The site on this coiled coil domain-containing protein from Candidatus Accumulibacter aalborgensis poses a mixed chemical problem. Its helices display leucines and alanines among glutamates and lysines, so a binder has to cover nonpolar surface without stranding the charges beside it. The binder here is a nanobody.

Target: MSTRRDEYIEKMKLQLDDVNAKMSALEAKAQEAKAGAHEKYQAEMAKLREQSQLAIAKLDELRAAGEDSWETMVAEMEKLRDAFIRSFHYFKSQI

Starting nanobody: DVQLQASGGGSVQAGGSLRLSCVASQNIDSFLYMGWYRQVPGSQRERVALIFGRSTLIAGSVEGRFTISRDNAKNSIYLQMNNLKPEDSAVYYCRAQGEDDYWGQGTQVTVSS

A model of the two together, with the target as the first chain:
């Protein structure tokens, strides 16, 4: 067992939890949008929810990862985290 | 700029099998994820299966019957559909999410009882 791996997983969970909490405020803001923009914002919210779901799924797999797969799974986890955060900031800038 | 070509649809009787293929015009490792969605007229597209890195995510309604896989050398992903049911009838679309969101043209699957 590695304390460093546990610390990585907890830090990643906190990052994902922080962005997901901010998404709730963003969803409320998107719901106030006029009808013409509503479809665009719903599509962007669906994309964000999907990326969040994939990141959470990867994190759960990382908790069970053996030593042989850890580094590969960390690389995949970070790619998903970065894409989710980038998409969140992009959508926030649009509403 | 990125093209996705879906194929393998057709008509089968309930209980039958089909394999869908989706070929990308570029290396599929560059995408965040790829997958399959399906749509019946009058409804929104629904997620069927995604592949992202070494991980997959399968919709509960098809779990145990459908499997997603990929072949990086052929820039392709596949959907193996077993024990097909009439409710699986839909147009199936391949999707790739990278810097932009790309969709294939769709392939029809029709399952008759």
């Amino acid at each position: 067992m590695s304390t460093r791996r546990d610390e990585y997983i907890e830090k990643m969970k906190l990052q994902l939890d922080d962005v997901n909490a901010k998404m709730s405020a963003l969803e409320a803001k998107a719901q106030e949008a006029k009808a013409g923009a509503h479809e665009k914002y719903q599509a962007e919210m669906a994309k964000l929810r999907e990326q969040s779901q994939l990141a959470i799924a990867k994190l759960d797999e990382l908790r069970a990862a053996g030593e042989d797969s850890w580094e590969t799974m960390v690389a995949e986890m970070e790619k998903l985290r970065d894409a989710f955060i980038r998409s969140f900031h992009y959508f926030k800038s649009q509403i | 700029d990125v093209q996705l070509q879906a194929s393998g649809g057709g008509s089968v009787q309930a209980g039958g099998s089909l394999r869908l293929s989706c070929v990308a015009s570029q290396n599929i490792d560059s995408f965040l994820y790829m997958g399959w969605y399906r749509q019946v007229p009058g409804s929104q597209r629904e997620r069927v299966a995604l592949i992202f890195g070494r991980s997959t995510l399968i919709a509960g309604s098809v779990e145990g019957r459908f499997t997603i896989s990929r072949d990086n050398a052929k820039n392709s992903i596949y959907l193996q559909m077993n024990n097909l049911k009439p409710e699986d009838s839909a147009v199936y679309y391949c999707r790739a999410q990278g810097e932009d969101d790309y969709w294939g043209q769709g392939t029809q699957v029709t399952v008759s009882s």

All structures and binding outcomes here are computational predictions, not measurements. Numbering runs sequentially along each chain, rather than by an antibody scheme.

At the start, the nanobody's L32, L50 and F52 cover a patch that includes target L54 and L80, while its Y33, Y37, R47 and R95 converge on target E50. Each design makes one swap in the current lead, the best nanobody so far, beginning with this one.

## Design 1: F52E

F52E, in CDR2, is expected to hurt binding. The phenylalanine lies against target L54, K58 and L80. Glutamate forms a salt bridge with K58 and still reaches L80, but it leaves L54 and brings its negative charge close to target E76. The new ion pair probably cannot pay for that repulsion and the lost nonpolar cover.

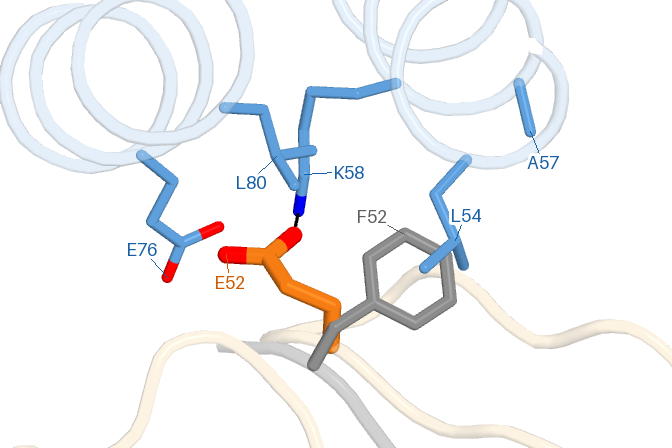
F52E, with the old side chain in gray, the new one in orange, and target residues including L54, K58, E76 and L80 in blue. Dashes in these pictures mark polar contacts in a single prediction; the text goes by what most predictions agree on, which may be fewer bonds.

## Design 2: S55H

With S55H in CDR2, the nanobody is much less likely to bind, by the model. Serine hydrogen-bonds to target K58 and E61. The histidine variant cannot be placed reliably on the target, so its contacts are unknown; the ring may be too bulky for the space.

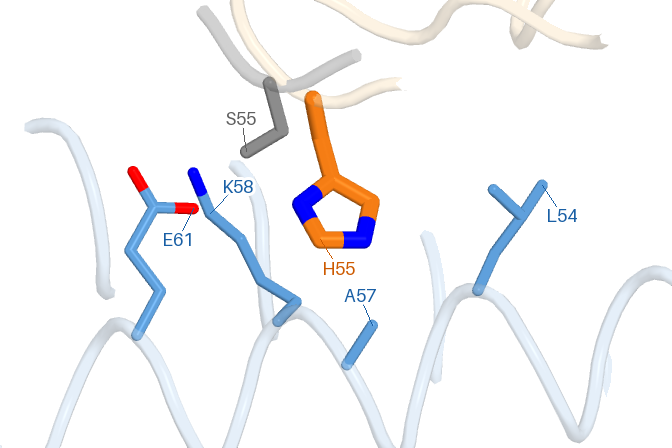
S55H beside target L54, A57, K58 and E61.

## Design 3: F31L

F31L, in CDR1, leaves predicted binding about the same. This position hydrogen-bonds to target K79 through its backbone, which leucine does just as phenylalanine did. The side chain seems to matter little, and the lead keeps F31.

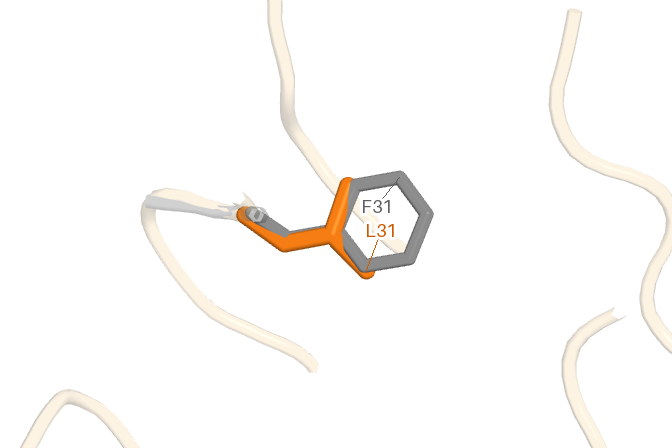
F31L, with no target residue near enough to be drawn.

## Design 4: F52W

F52W gives a poorer predicted binder. Tryptophan stays against target L54 and L80 and adds a hydrogen bond to the L54 backbone, but it loses the contact with K58. The larger ring apparently fits this surface less well than phenylalanine.

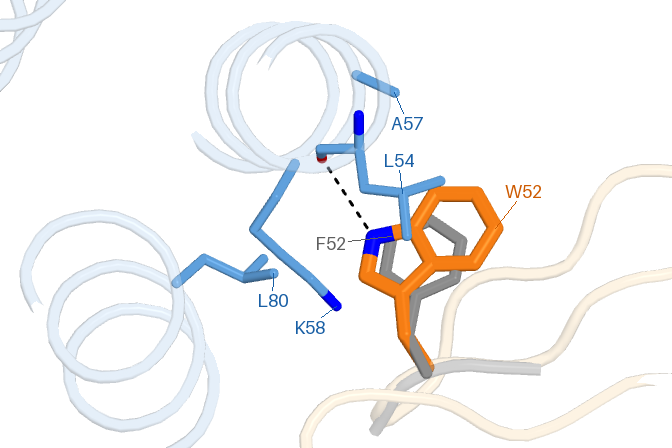
F52W among target L54, A57, K58 and L80.

## Design 5: L32Q

The CDR1 swap L32Q is predicted to impair binding severely. Leucine nestles among target Q51, K79, L80 and A83, and with glutamine the model finds no dependable arrangement of the complex. A polar amide is plausibly a poor substitute against the nonpolar side chains of L80 and A83.

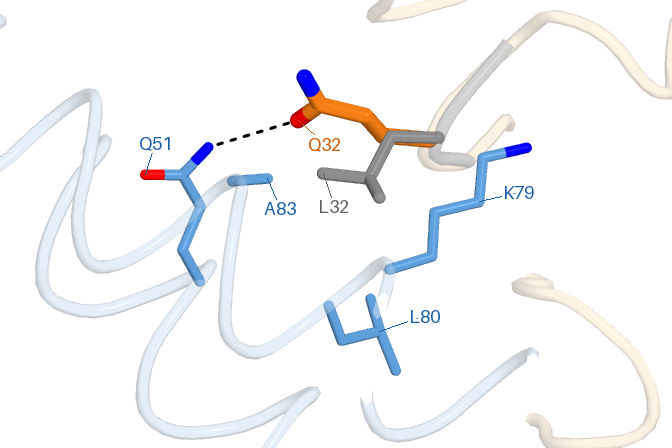
L32Q with target Q51, K79, L80 and A83.

## Design 6: S55T

S55T is expected to help. Threonine keeps serine's hydrogen bonds to target K58 and E61, and now also rests against those residues and A57. Its extra methyl group likely fills a little space while preserving the hydroxyl.

Nearby, the nanobody's F52 gains contact with target E76 and K79, and its L57 with target L54, while its D29 and R54 lose backbone hydrogen bonds. This design becomes the current lead.

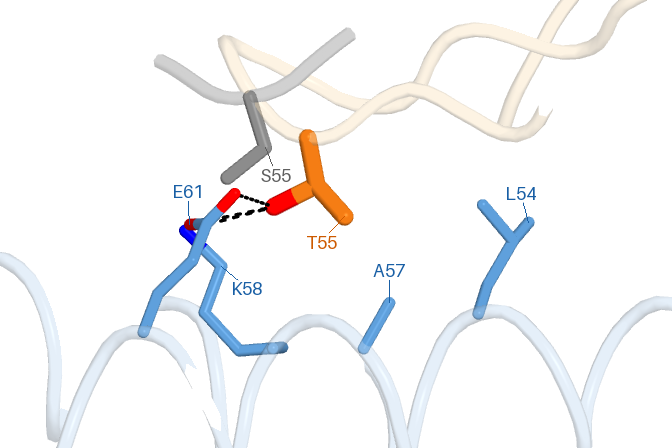
S55T next to target L54, A57, K58 and E61.

## Design 7: Y33F

Y33F, in CDR1, makes a far poorer predicted binder. The ring still touches target E50 and L54, but the hydrogen bond to E50 disappears with the hydroxyl, and contact with Q51 goes too. A carboxylate covered by a binder needs hydrogen-bond donors, and this result suggests that the tyrosine is an important one.

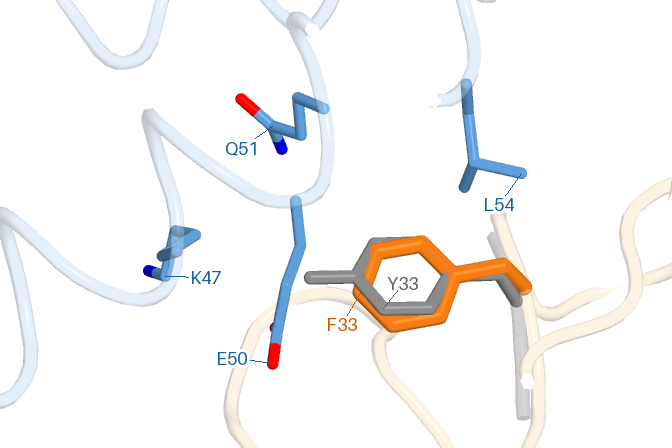
Y33F near target K47, E50, Q51 and L54.

## Design 8: T55W

T55W is expected to hurt badly. Threonine fits against target A57, K58 and E61, whereas the tryptophan variant has no trustworthy docked position. Together with the histidine result, this suggests that the spot has room only for a small side chain.

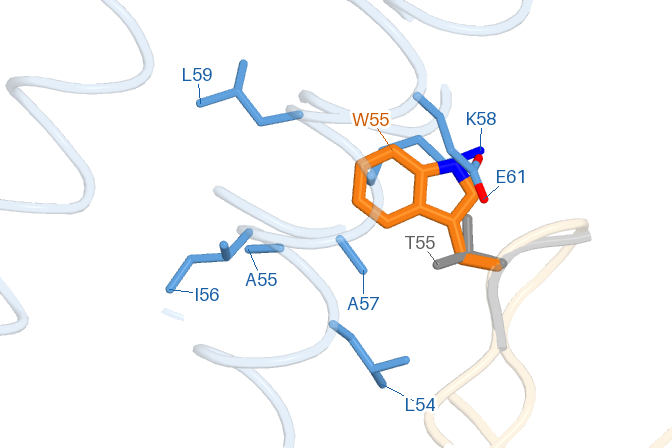
T55W laid onto the earlier design's pose, with target residues including L54, A57, K58 and E61.

## Design 9: G53Y

G53Y, in CDR2, is predicted to improve binding. Glycine makes no lasting contact with the target. Tyrosine lays its ring against target E76 and hydrogen-bonds to K79, putting an idle position to use. That appears to outweigh the losses between nanobody F52 and target K79, and of the hydrogen bond between nanobody T55 and target K58. The current lead now carries S55T and G53Y.

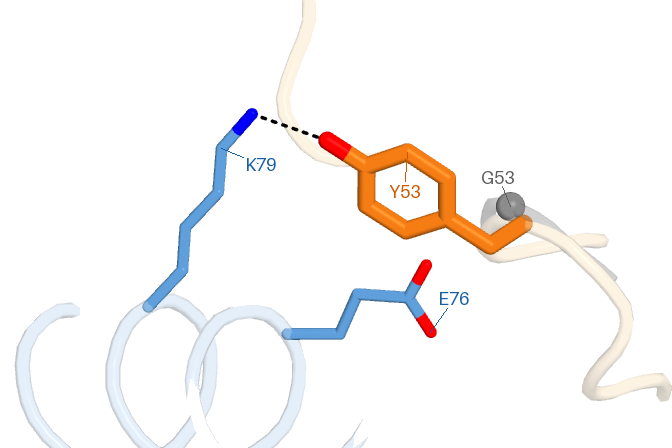
G53Y alongside target E76 and K79.

## Design 10: R54S

R54S, also in CDR2, yields a better predicted binder. In the lead, the arginine only grazes target E61, despite their opposite charges. Serine makes a hydrogen bond to it, although nanobody T55 no longer sits as snugly against that glutamate. A short hydroxyl side chain may be easier to hold in place here than a long, flexible one. R54S joins the current lead.

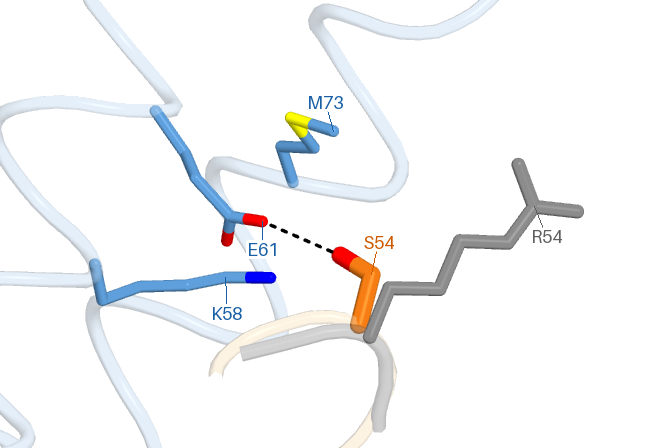
R54S with target K58, E61 and M73.

## Design 11: Y53S

After Y53S, the nanobody is less likely to bind, by the model. Serine hydrogen-bonds to target E76, but gives up the ring's contact with it and the bond to K79. Nanobody F52 and T55 recover contacts, while L32 loses target L80. Tyrosine now ranks above both glycine and serine, probably because it has the surface and reach to engage E76 and K79 together.

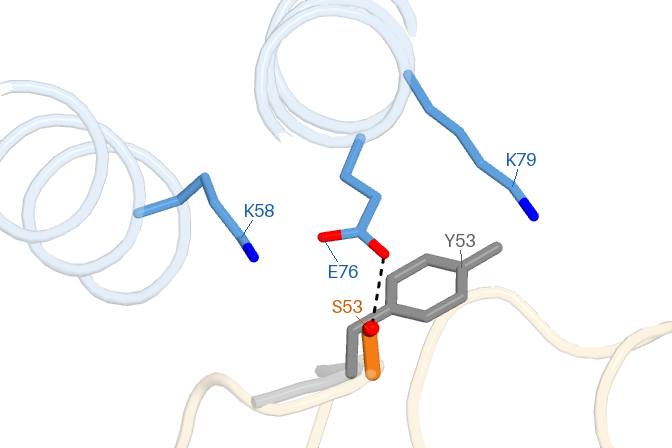
Y53S near target K58, E76 and K79.

## Design 12: L57A

L57A, in CDR2, is expected to make little difference. Leucine touches target Q53 and L54, and alanine keeps only Q53. The lost contact may be dispensable because nanobody Y33, L50 and F52 also cover target L54. The lead retains its leucine.

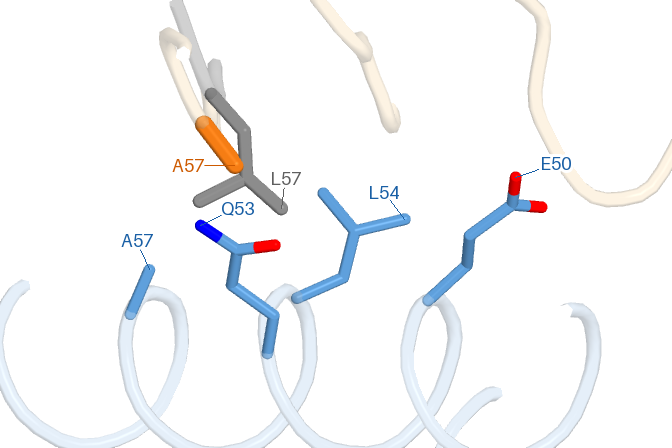
L57A beside target E50, Q53, L54 and A57.

## Design 13: F52W

F52W, this time alongside the reworked CDR2, is predicted to impair binding sharply. Phenylalanine spans target L54, K58, E76 and L80. Tryptophan keeps only L80 of these and picks up K79, which nanobody L32 loses. The penalty is larger than in design 4, perhaps because the altered neighbors leave less freedom to accommodate the bigger ring.

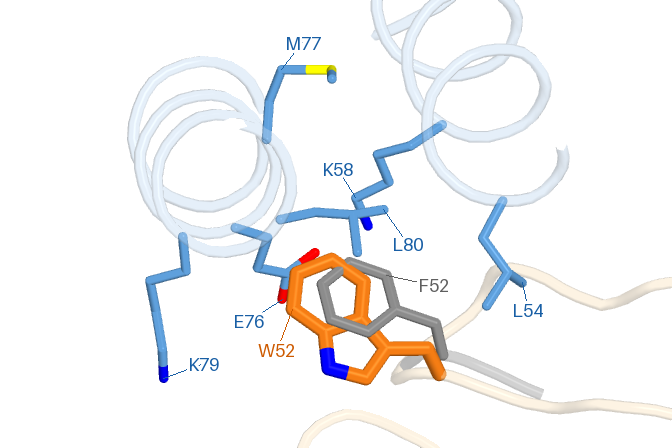
F52W amid target residues including L54, K58, E76, K79 and L80.

## Design 14: L32P

With L32P, the model considers binding far less likely. Proline holds none of leucine's contacts with target Q51, K79, L80 and A83. Next door, nanobody Y33 loses target E50, hydrogen bond included, and touches A83 instead. Proline may distort CDR1 and, like glutamine, it cannot supply leucine's projecting nonpolar side chain.

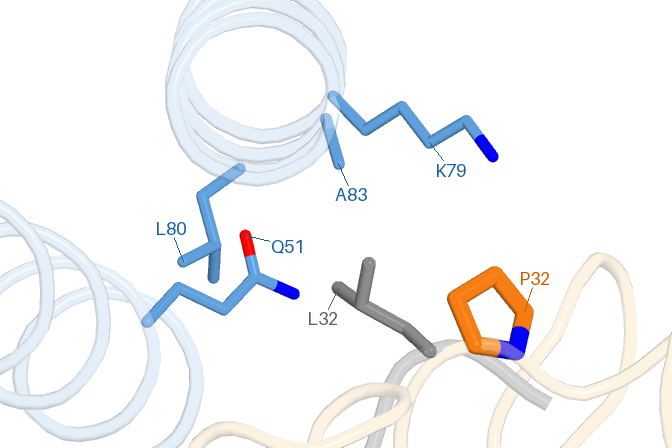
L32P with target Q51, K79, L80 and A83.

## Design 15: S54P

S54P is expected to hurt a great deal. Serine's hydrogen bond to target E61 gives way to glancing contacts with K58, E61 and E76. Nanobody L32, F52 and Y53 also lose hold of target Q51, K58 and E76, respectively. Such scattered losses suggest that proline's rigid backbone shifts the loop, beyond simply removing a hydroxyl.

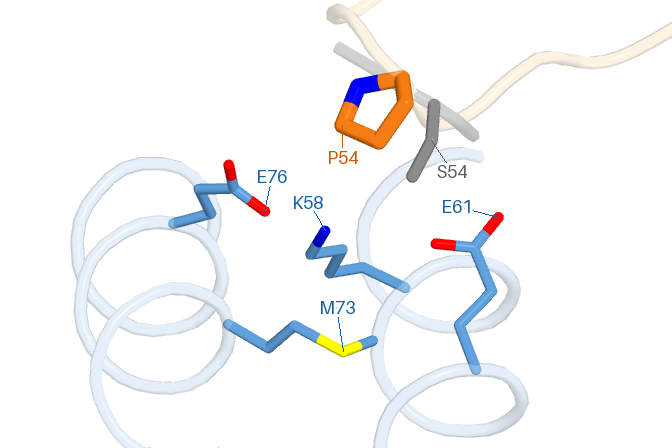
S54P near target K58, E61, M73 and E76.

## Design 16: T55P

T55P produces a much poorer predicted binder. The lead's threonine touches target A57 and K58 and hydrogen-bonds to E61; with proline, the placement of the nanobody becomes uncertain. Small size alone seems insufficient here, perhaps because proline lacks a hydroxyl and constrains the backbone.

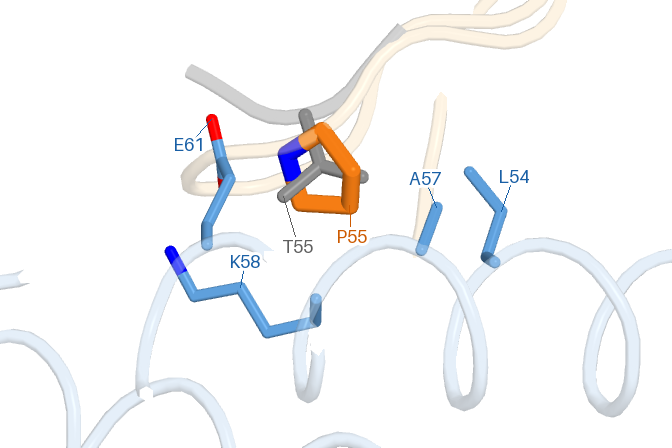
T55P laid onto the earlier design's pose, beside target L54, A57, K58 and E61.

## Design 17: T55S

T55S is predicted to impair binding greatly. Serine hydrogen-bonds to both target K58 and E61, but loses threonine's close fit against A57 and K58. Nanobody Y53 and S54 gain contacts, while L32 loses target K79, F52 loses target E76, and Y33 loses its hydrogen bond to target E50. The methyl group may help seat the whole interface, though the local contacts alone do not explain so large a drop.

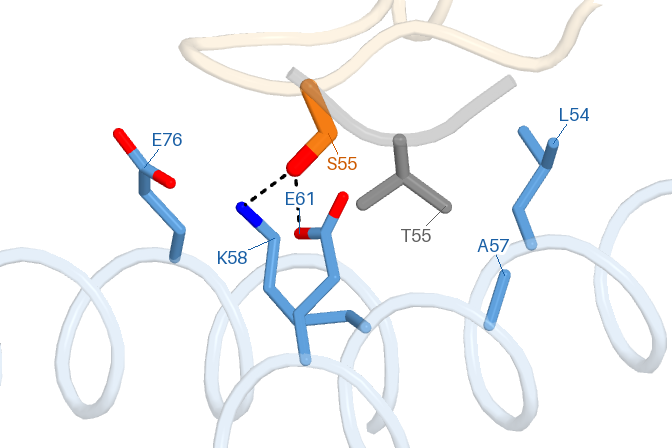
T55S among target L54, A57, K58, E61 and E76.

## What the target wants

The best design overall is design 10, which carries G53Y, R54S and S55T. It is a far better predicted binder than the starting nanobody, and its interface is modelled with confidence.

Final nanobody: DVQLQASGGGSVQAGGSLRLSCVASQNIDSFLYMGWYRQVPGSQRERVALIFYSTTLIAGSVEGRFTISRDNAKNSIYLQMNNLKPEDSAVYYCRAQGEDDYWGQGTQVTVSS

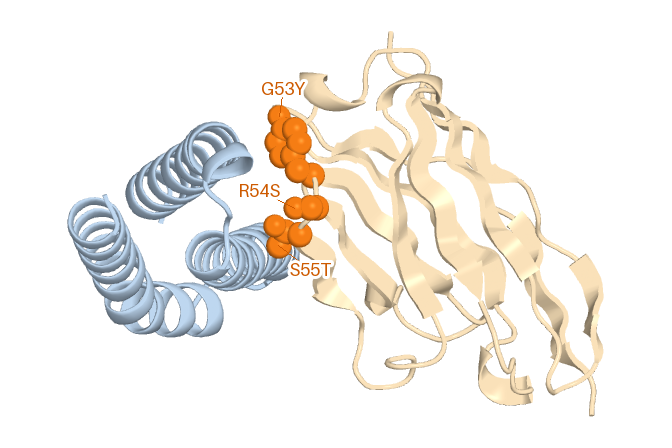
The whole final complex, with the target in pale blue, the nanobody in pale orange, and side chains that differ from the start as orange spheres.

The predictions favor a closely fitted nonpolar center: leucine at nanobody position 32 against target L80 and A83, and phenylalanine at 52 across target L54 and L80. Around it, they favor hydroxyl-bearing side chains of the right reach. Tyrosine at 33 bonds to target E50, tyrosine at 53 engages target E76 and K79, and serine at 54 and threonine at 55 both bond to target E61, with the threonine also fitting against target A57.

The nanobody's Y37, R47 and R95 around target E50, and its L50 on target L54, remain in the interface but are untested. Its positions 31 and 57 each tolerate the one smaller side chain tried.

The predictions argue against glutamate or tryptophan at nanobody position 52, glutamine at 32, bulky rings at 55, and proline at 32, 54 or 55. They also disfavor trimming the hydroxyl from Y33, the ring from Y53 or the methyl from T55. On this surface, a new salt bridge or hydrogen bond is not expected to make up for a lost close fit.